User: The target is a flavin reductase family protein from Micromonosporaceae. Where does this 66-residue minibinder sit on it?

Target: MTRAEGPATTDDFRLLLGHFPTGVVAVTAIHATRPVGLVVGSFFSISLRPPLIGFGINNTSTSWPLISAGRTFCVNVLAADQDHVSRALAATGPDKFTDLSWHASEAGSPVIDGSLAYLDCDLHASHNAGDHLLIIGLVRRFRHLRSAAPLVFFRRGYWSLSSTPDSTQST

Starting binder: DDDDDDDDEEEQAAQFQKNMREELEEMRKEGDGSDEALAILKVVYEENPKMRPAVEKLMKELLAAQ

Predicted structure:
Amino acid sequence: MTRAEGPATTDDFRLLLGHFPTGVVAVTAIHATRPVGLVVGSFFSISLRPPLIGFGINNTSTSWPLISAGRTFCVNVLAADQDHVSRALAATGPDKFTDLSWHASEAGSPVIDGSLAYLDCDLHASHNAGDHLLIIGLVRRFRHLRSAAPLVFFRRGYWSLSSTPDSTQST
Amino acid sequence: DDDDDDDDEEEQAAQFQKNMREELEEMRKEGDGSDEALAILKVVYEENPKMRPAVEKLMKELLAAQ
């Protein structure tokens, strides 16, 4: 009983999961004429036909309801030089976009300038999954914007891929 | 116990309530904000069962302010 749900057990689980590296995406939309957004590392592809993607959203997110209400959003794949974007959108409060440069996608959602790619999505499904929502998006449009290294989240920090080989890549 | 926010449902709901109140107050400054705030609270209520107690408190606050 006490082993399954204790705070130390949850912290150990979170630390373990941090050993799985992810990309970082910004999920953005317009709500009542203003940009809203959040960041997740839990982005994954689901299906090619129809084109579906997914991600997890913490139940305590105050940005997700604003995005969800409009039922359309953009997923922005962040580049290695965009850790400042991730930090800004991970913060709480209404001024998350103040220092971010963006332009509207064809669907009207914010595309963060400098992103590798974006995907304009409709909300397809939302499922309860413990302390998160599992979101499934239907991809309506997508574009590759920039060839650059991705932003990586690993062990609770931001990393980039290196073009400099390690000892196994010296050839 | 250091009030870890990932295991304490009451603390998570209180944190959500506080942060959501701030968002709704900002929203109310922008035109039809009270109707918009109620619409957002309804979305949370339908999608996020864990936050329903916080939503109910926020709805009472919003309606009382009218």

Expert: The site spans a helical patch (Thr62, Pro65, Leu66, Ala69), strand residues including His31, Leu123, Ser126 and Asn128, and loop residues including Asn59, Thr60 and Arg71. All structures and binding effects here are computed, not measured in a laboratory.

User: With the starting binder as the baseline, what verdict would you give Ala39Phe/Glu47Leu?

Expert: Favourable; predicted binding goes up, and this becomes the baseline. In binder helix 2, Phe39 reaches target Ala69, where alanine had no lasting contact. Leu47 trades glutamate's hydrogen bonds to target Trp64 and Ser68 for packing against Arg71 and Leu123, plus a backbone hydrogen bond to Ser126. Added hydrophobic contact plausibly helps, but the pose also shifts, linking binder Gln12 to target Asn59 and Asp131, and neither mutation can be credited alone.

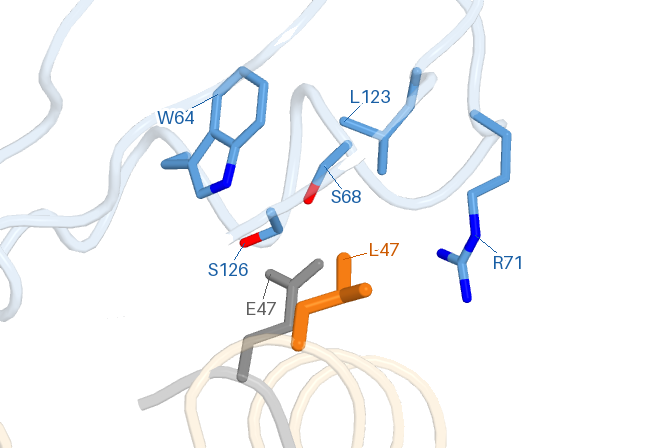
Glu47Leu, with the old side chain gray, the new one orange, and target Trp64, Ser68, Arg71, Leu123 and Ser126 blue. Throughout, dashed lines are the polar contacts of just the one model drawn; the discussion ignores those that don't recur across predictions.

User: Up, down or flat: how does Asn19Asp/Ala65Glu affect binding?

Expert: Down, in the prediction, so the baseline stays. Binder residue 19 in helix 1 only grazes target Thr62 either way, and residue 65 in helix 3 has no steady partner. Elsewhere, binder Gln12 and Asn48 lose hydrogen bonds, which the mutated residues' own contacts don't explain.

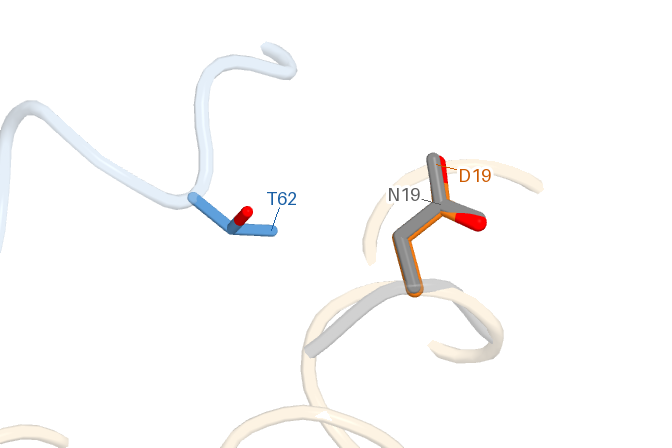
Asn19Asp beside target Thr62.

User: If Lys42Gln/Val44Ala were the only difference from the baseline, would binding remain the same?

Expert: No, it is predicted to fall sharply, with no reliable pose. In binder helix 2, Val44 rests against target Pro65, while Lys42 has no lasting contact. Alanine may be too short to cover the proline ring.

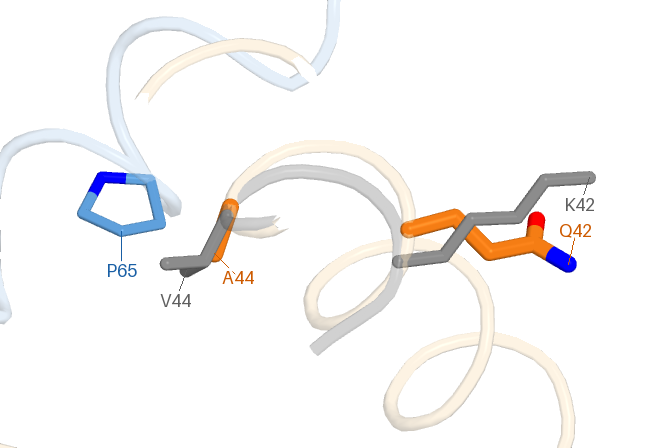
Val44Ala and Lys42Gln with target Pro65.

User: What's the effect of Glu22Val/Asp32Glu/Asn48Asp?

Expert: Negative, and strongly so in the prediction, which cannot place the binder confidently. Only binder Asn48, in a loop, has steady contacts beforehand: it hydrogen-bonds to target Asn59 and Asn128 and lies against Leu133. Aspartate removes the amide donor and adds a charge, which may disturb that network.

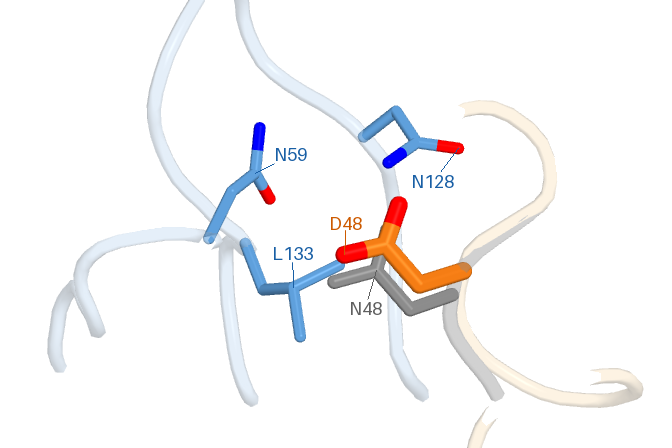
Asn48Asp laid onto the baseline pose, with target Asn59, Asn128 and Leu133.

User: Is Glu36Ala/Glu46Asp/Asn48Gln beneficial, detrimental or neutral?

Expert: Detrimental, with a large predicted loss and no dependable pose. In binder helix 2, alanine cannot reproduce Glu36's hydrogen bond to target His31 or salt bridge to Arg34. Shortening binder Glu46 may break its salt bridge to target Arg71, while glutamine at 48 may carry the amide too far.

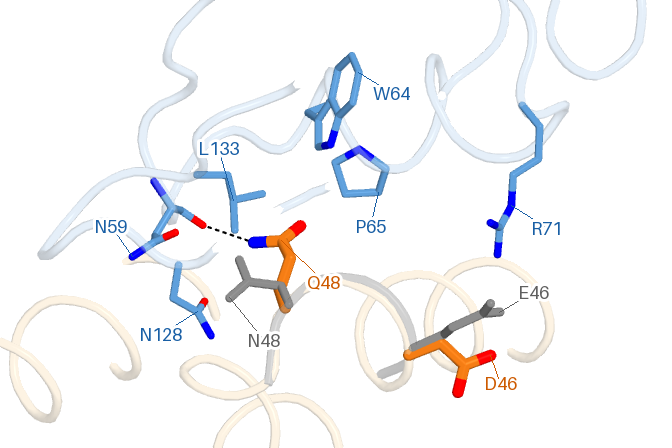
Asn48Gln and Glu46Asp with target Asn59, Arg71, Asn128 and Leu133.

User: What's your verdict on Gln12Val/Met20Leu/Glu36Lys?

Expert: Unfavourable; modelled binding drops steeply and the pose is uncertain. In binder helix 1, valine lacks the amide Gln12 offers target Asn59 and Asp131, and leucine reshapes a side chain resting on target Thr62. Binder Lys36 puts a positive charge where target Arg34 had an acidic partner. Any of these could contribute.

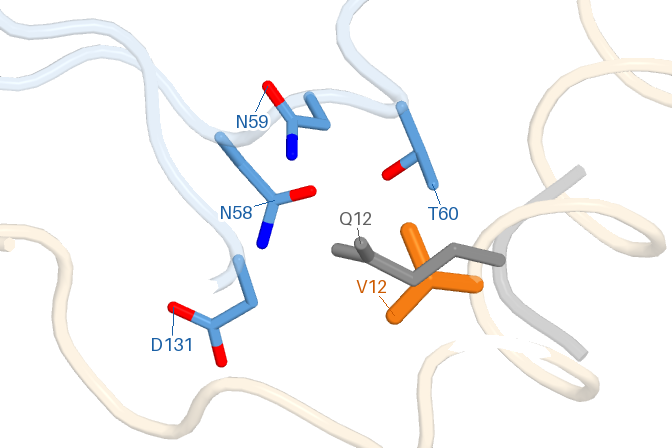
Gln12Val laid onto the baseline pose, with target Asn58, Asn59, Thr60 and Asp131.

User: Does Glu22Val/Asp32Glu/Leu63Glu send binding up, down or leave it flat?

Expert: Up, by prediction, and all three join the baseline. In the binder's loop, Glu32 hydrogen-bonds to target His31 and touches Ala32, perhaps because it reaches further than aspartate, which had no steady contact. Binder Glu36 meanwhile loses its bond to that histidine, and positions 22 and 63 stay off the interface. The earlier design sharing Glu22Val/Asp32Glu now looks likely to have suffered from Asn48Asp.

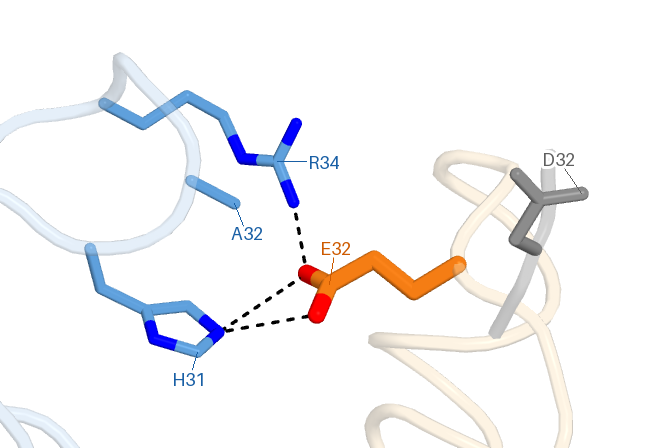
Asp32Glu with target His31, Ala32 and Arg34, the old binder laid onto the new pose.

User: Would binding stay the same with Asp5Leu/Asn19Asp/Asn48Asp?

Expert: No, it is expected to decrease greatly, and no clear pose emerges. In binder helix 1, Asp5 has no steady partner and Asn19 only brushes target Thr60 and Thr62. Disturbing binder Asn48's hydrogen bonds is again a likely cause, though Asn19Asp also appears in an earlier loss.

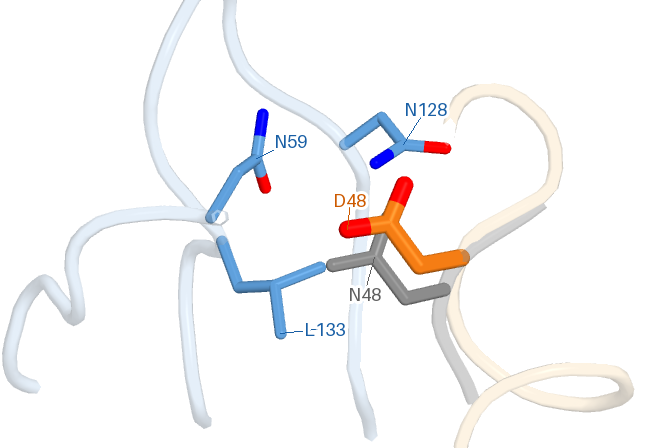
Asn48Asp overlaid on the baseline pose near target Asn59, Asn128 and Leu133.

User: What's the effect of Glu46Leu/Asn48Leu/Lys50Ile?

Expert: Negative; the computed loss is large, with no trustworthy pose. Binder Glu46 pairs with target Arg71, binder Asn48 bonds to target Asn59 and Asn128, and Lys50 in binder helix 3 bonds to target Gly130's backbone. Hydrocarbon side chains can make none of these polar links, which probably explains the drop.

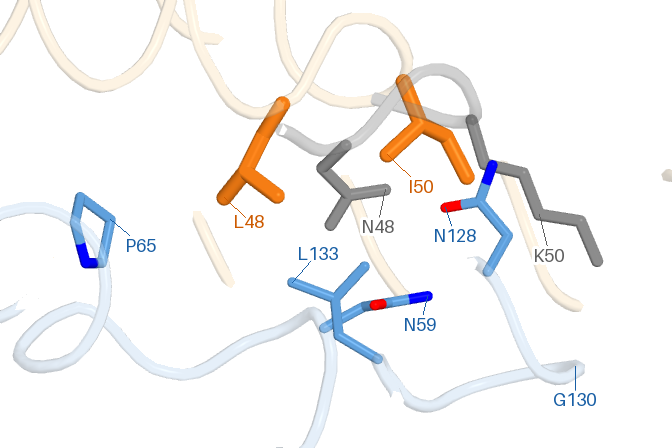
Asn48Leu and Lys50Ile with target Asn59, Asn128, Gly130 and Leu133.

User: Choose a label for Asp2Ile/Glu36Asn/Val43Tyr: beneficial, detrimental or neutral.

Expert: Detrimental, heavily so in the prediction, and the pose is unresolved. Binder Asp2 has no stable contact, and Glu36 now only skims target His31. Val43, in binder helix 2, sits against target Ala69, where a bulky tyrosine may not fit.

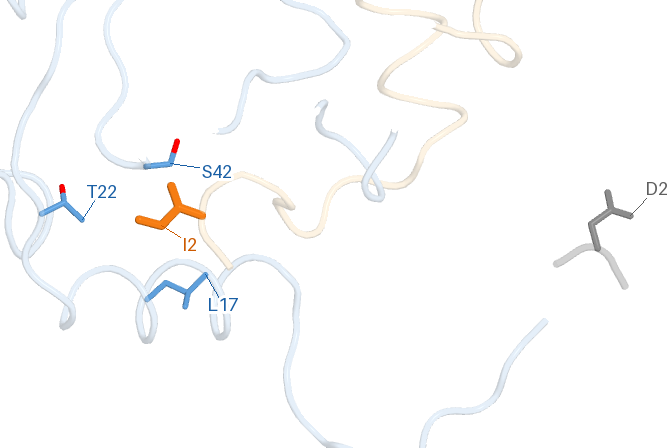
Asp2Ile laid onto the baseline pose, with target Leu17, Thr22 and Ser42.

User: What verdict does Glu32Lys/Val43Gln/Asn48Asp get?

Expert: Unfavourable; predicted binding falls a long way, without a convincing pose. The design reverses the charge facing target His31, puts a polar group at the nonpolar contact with Ala69, and removes the amide serving Asn59 and Asn128. Their effects cannot be separated.

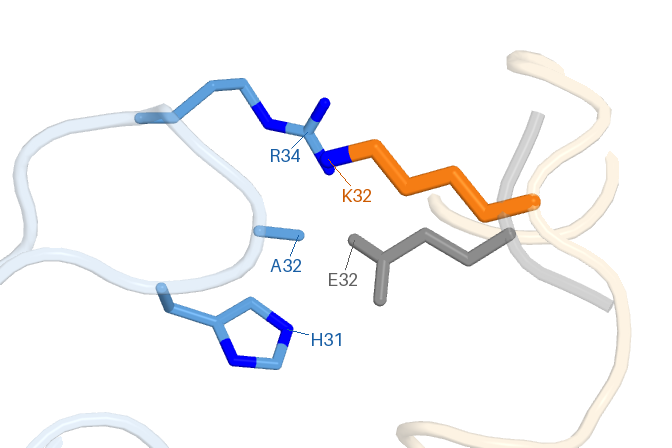
Glu32Lys overlaid on the baseline pose near target His31, Ala32 and Arg34.

User: Up, down or flat for Asp4Glu/Ile40Val/Glu46Pro?

Expert: Far down, as modelled, with the binder's placement in doubt. Binder Asp4 has no steady contact, but valine trims Ile40, which nestles against target His31 and Leu66. Proline at 46 removes the salt bridge to target Arg71 and may distort binder helix 2.

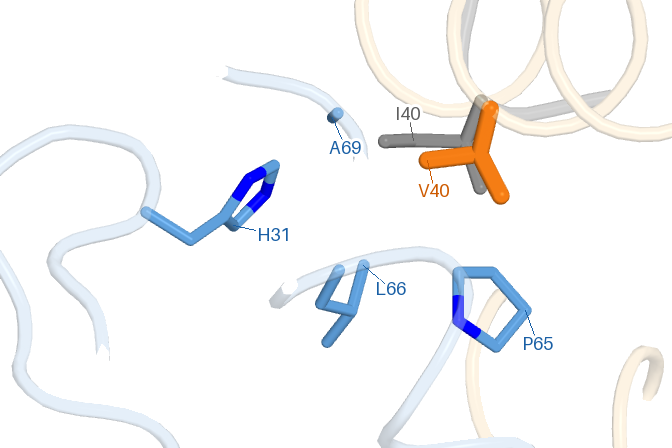
Ile40Val laid onto the baseline pose, with target His31, Pro65, Leu66 and Ala69.

User: If Ile40Val/Glu46Asn/Leu47Pro were the only change, would binding hold steady?

Expert: No, a large decrease is predicted, with no settled pose. Binder Ile40 is trimmed again, and neutral Asn46 cannot form a salt bridge with target Arg71. Proline may disrupt both binder Leu47's packing against target Leu123 and its backbone bond to Ser126.

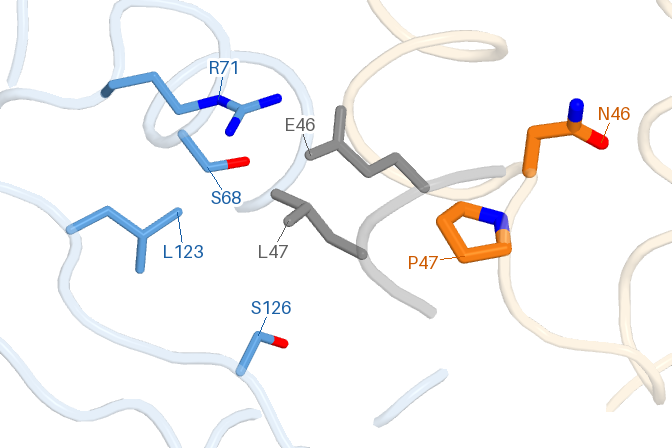
Leu47Pro and Glu46Asn overlaid on the baseline pose, with target Ser68, Arg71, Leu123 and Ser126.

User: What verdict describes the effect of Glu32Arg/Leu47Gln/Asn48Lys?

Expert: Negative, by a wide predicted margin, and the pose is unreliable. Arginine replaces the acid bonded to target His31, and glutamine makes the contact with target Leu123 polar. Lysine is probably too long for the asparagine's place between target Asn59 and Asn128, and its charged tip cannot accept hydrogen bonds.

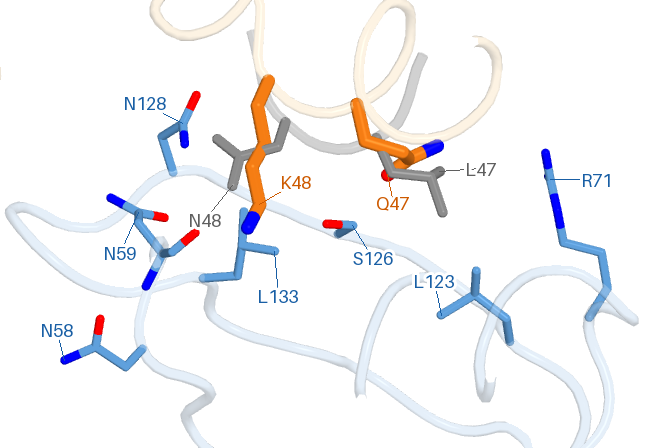
Leu47Gln and Asn48Lys laid onto the baseline pose, with target Asn59, Leu123, Ser126 and Asn128.

User: Which label fits Glu30Arg/Ala37Arg/Phe39Tyr: beneficial, detrimental or neutral?

Expert: Beneficial, in the prediction, and this becomes the baseline. Where binder Phe39 simply leans on target Ala69, Tyr39 hydrogen-bonds to its backbone, a plausible source of the gain. Binder residue 37 stays out of contact. Arg30, in binder helix 1, newly touches target Arg34, although their like charges should repel. No mutation is isolated, so that contact need not be helpful.

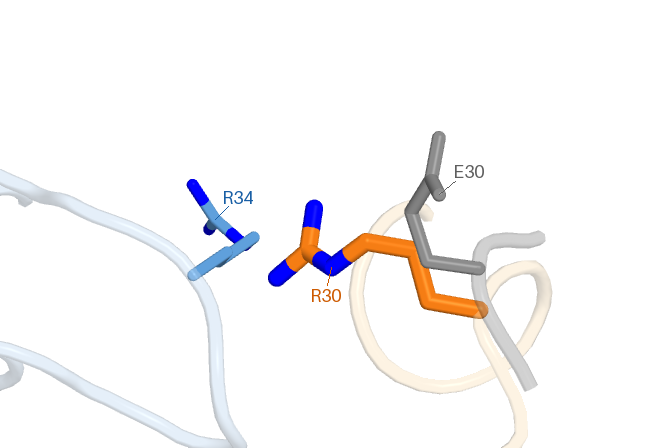
Glu30Arg beside target Arg34.

User: What verdict would you give Glu46Asp/Leu47Glu/Asn48Asp?

Expert: Unfavourable; computed binding goes down, and the baseline stays. The shorter binder Asp46 loses target Arg71. Binder Glu47 gives up target Leu123 but hydrogen-bonds to Trp64, Ser68 and Ser126, while binder Asp48 keeps target Asn128 and Leu133 but loses Asn59. Binder Gln12, Tyr39 and Lys50 also lose hydrogen bonds. Aspartate can thus be accommodated at 48, but the new bonds apparently don't repay the losses.

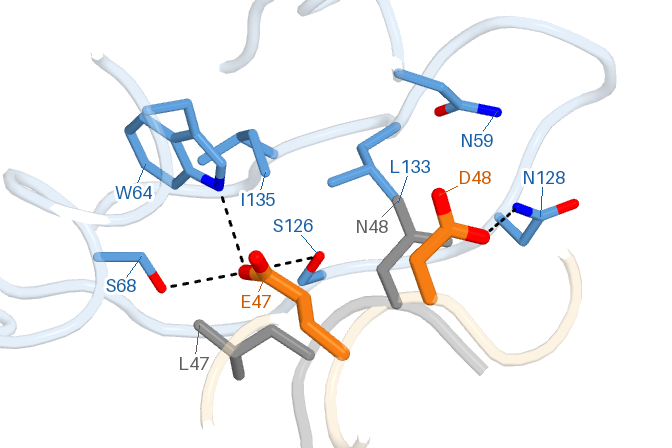
Leu47Glu and Asn48Asp with target Asn59, Trp64, Ser68, Ser126, Asn128 and Leu133.

User: Is binding up, down or flat with Phe16Tyr/Ile40Lys/Lys50Asp?

Expert: Sharply down, by prediction, with no credible pose. Binder Phe16, in helix 1, lies against target Thr60 and gains a hydroxyl. Lysine at 40 brings charge to the contact with target His31 and Leu66, and aspartate at 50 cannot donate lysine's hydrogen bond to target Gly130. The charge changes seem the likelier causes.

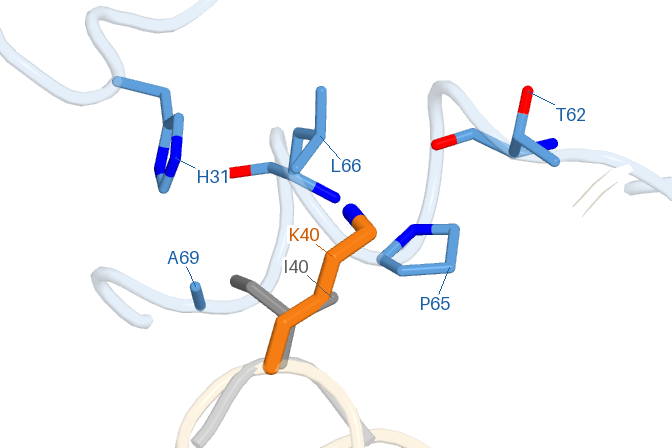
Ile40Lys laid onto the baseline pose, with target His31, Thr62, Pro65, Leu66 and Ala69.

User: Which design is best overall?

Expert: The one combining Ala39Phe/Glu47Leu, then Glu22Val/Asp32Glu/Leu63Glu, then Glu30Arg/Ala37Arg/Phe39Tyr. It is predicted to bind far better than the start, with a confidently modelled interface.

Its sequence: DDDDDDDDEEEQAAQFQKNMRVELEEMRKRGEGSDERLYILKVVYELNPKMRPAVEKLMKELEAAQ

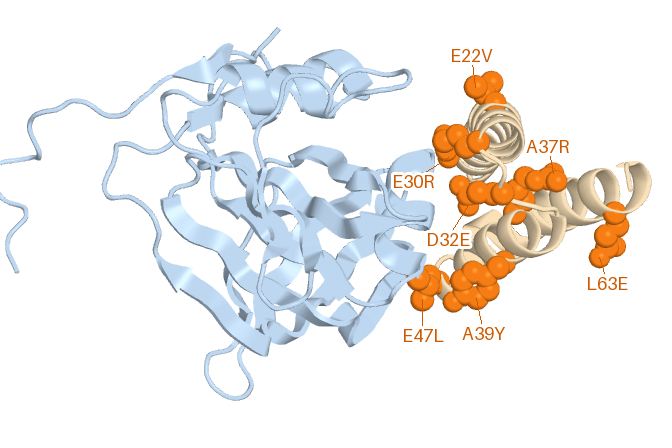
The whole final complex, with the target pale blue, the binder pale orange and side chains that differ from the start as orange spheres.

User: What does this target want from a binder?

Expert: The mutations come in groups, so preferences at single positions are inferences. The predictions favour a nonpolar face on binder helix 2: Ile40 against target His31 and Leu66, Val43 against Ala69, Val44 against Pro65, and Leu47 against Leu123. From binder helix 1, Phe16 and Met20 cover target Thr60 and Thr62.

Around that face, they favour polar side chains of suitable reach. On the binder, these are Asn48's short amide for target Asn59 and Asn128, Gln12 for Asn59 and Asp131, Glu32 for His31, Glu46 for Arg71, and the donors Tyr39 and Lys50 for the backbones of Ala69 and Gly130.

They disfavour designs that replace binder Asn48, shorten or neutralise Glu46, reverse the charge at 32 or 50, put proline in helix 2, or make its nonpolar face smaller, much bulkier or more polar.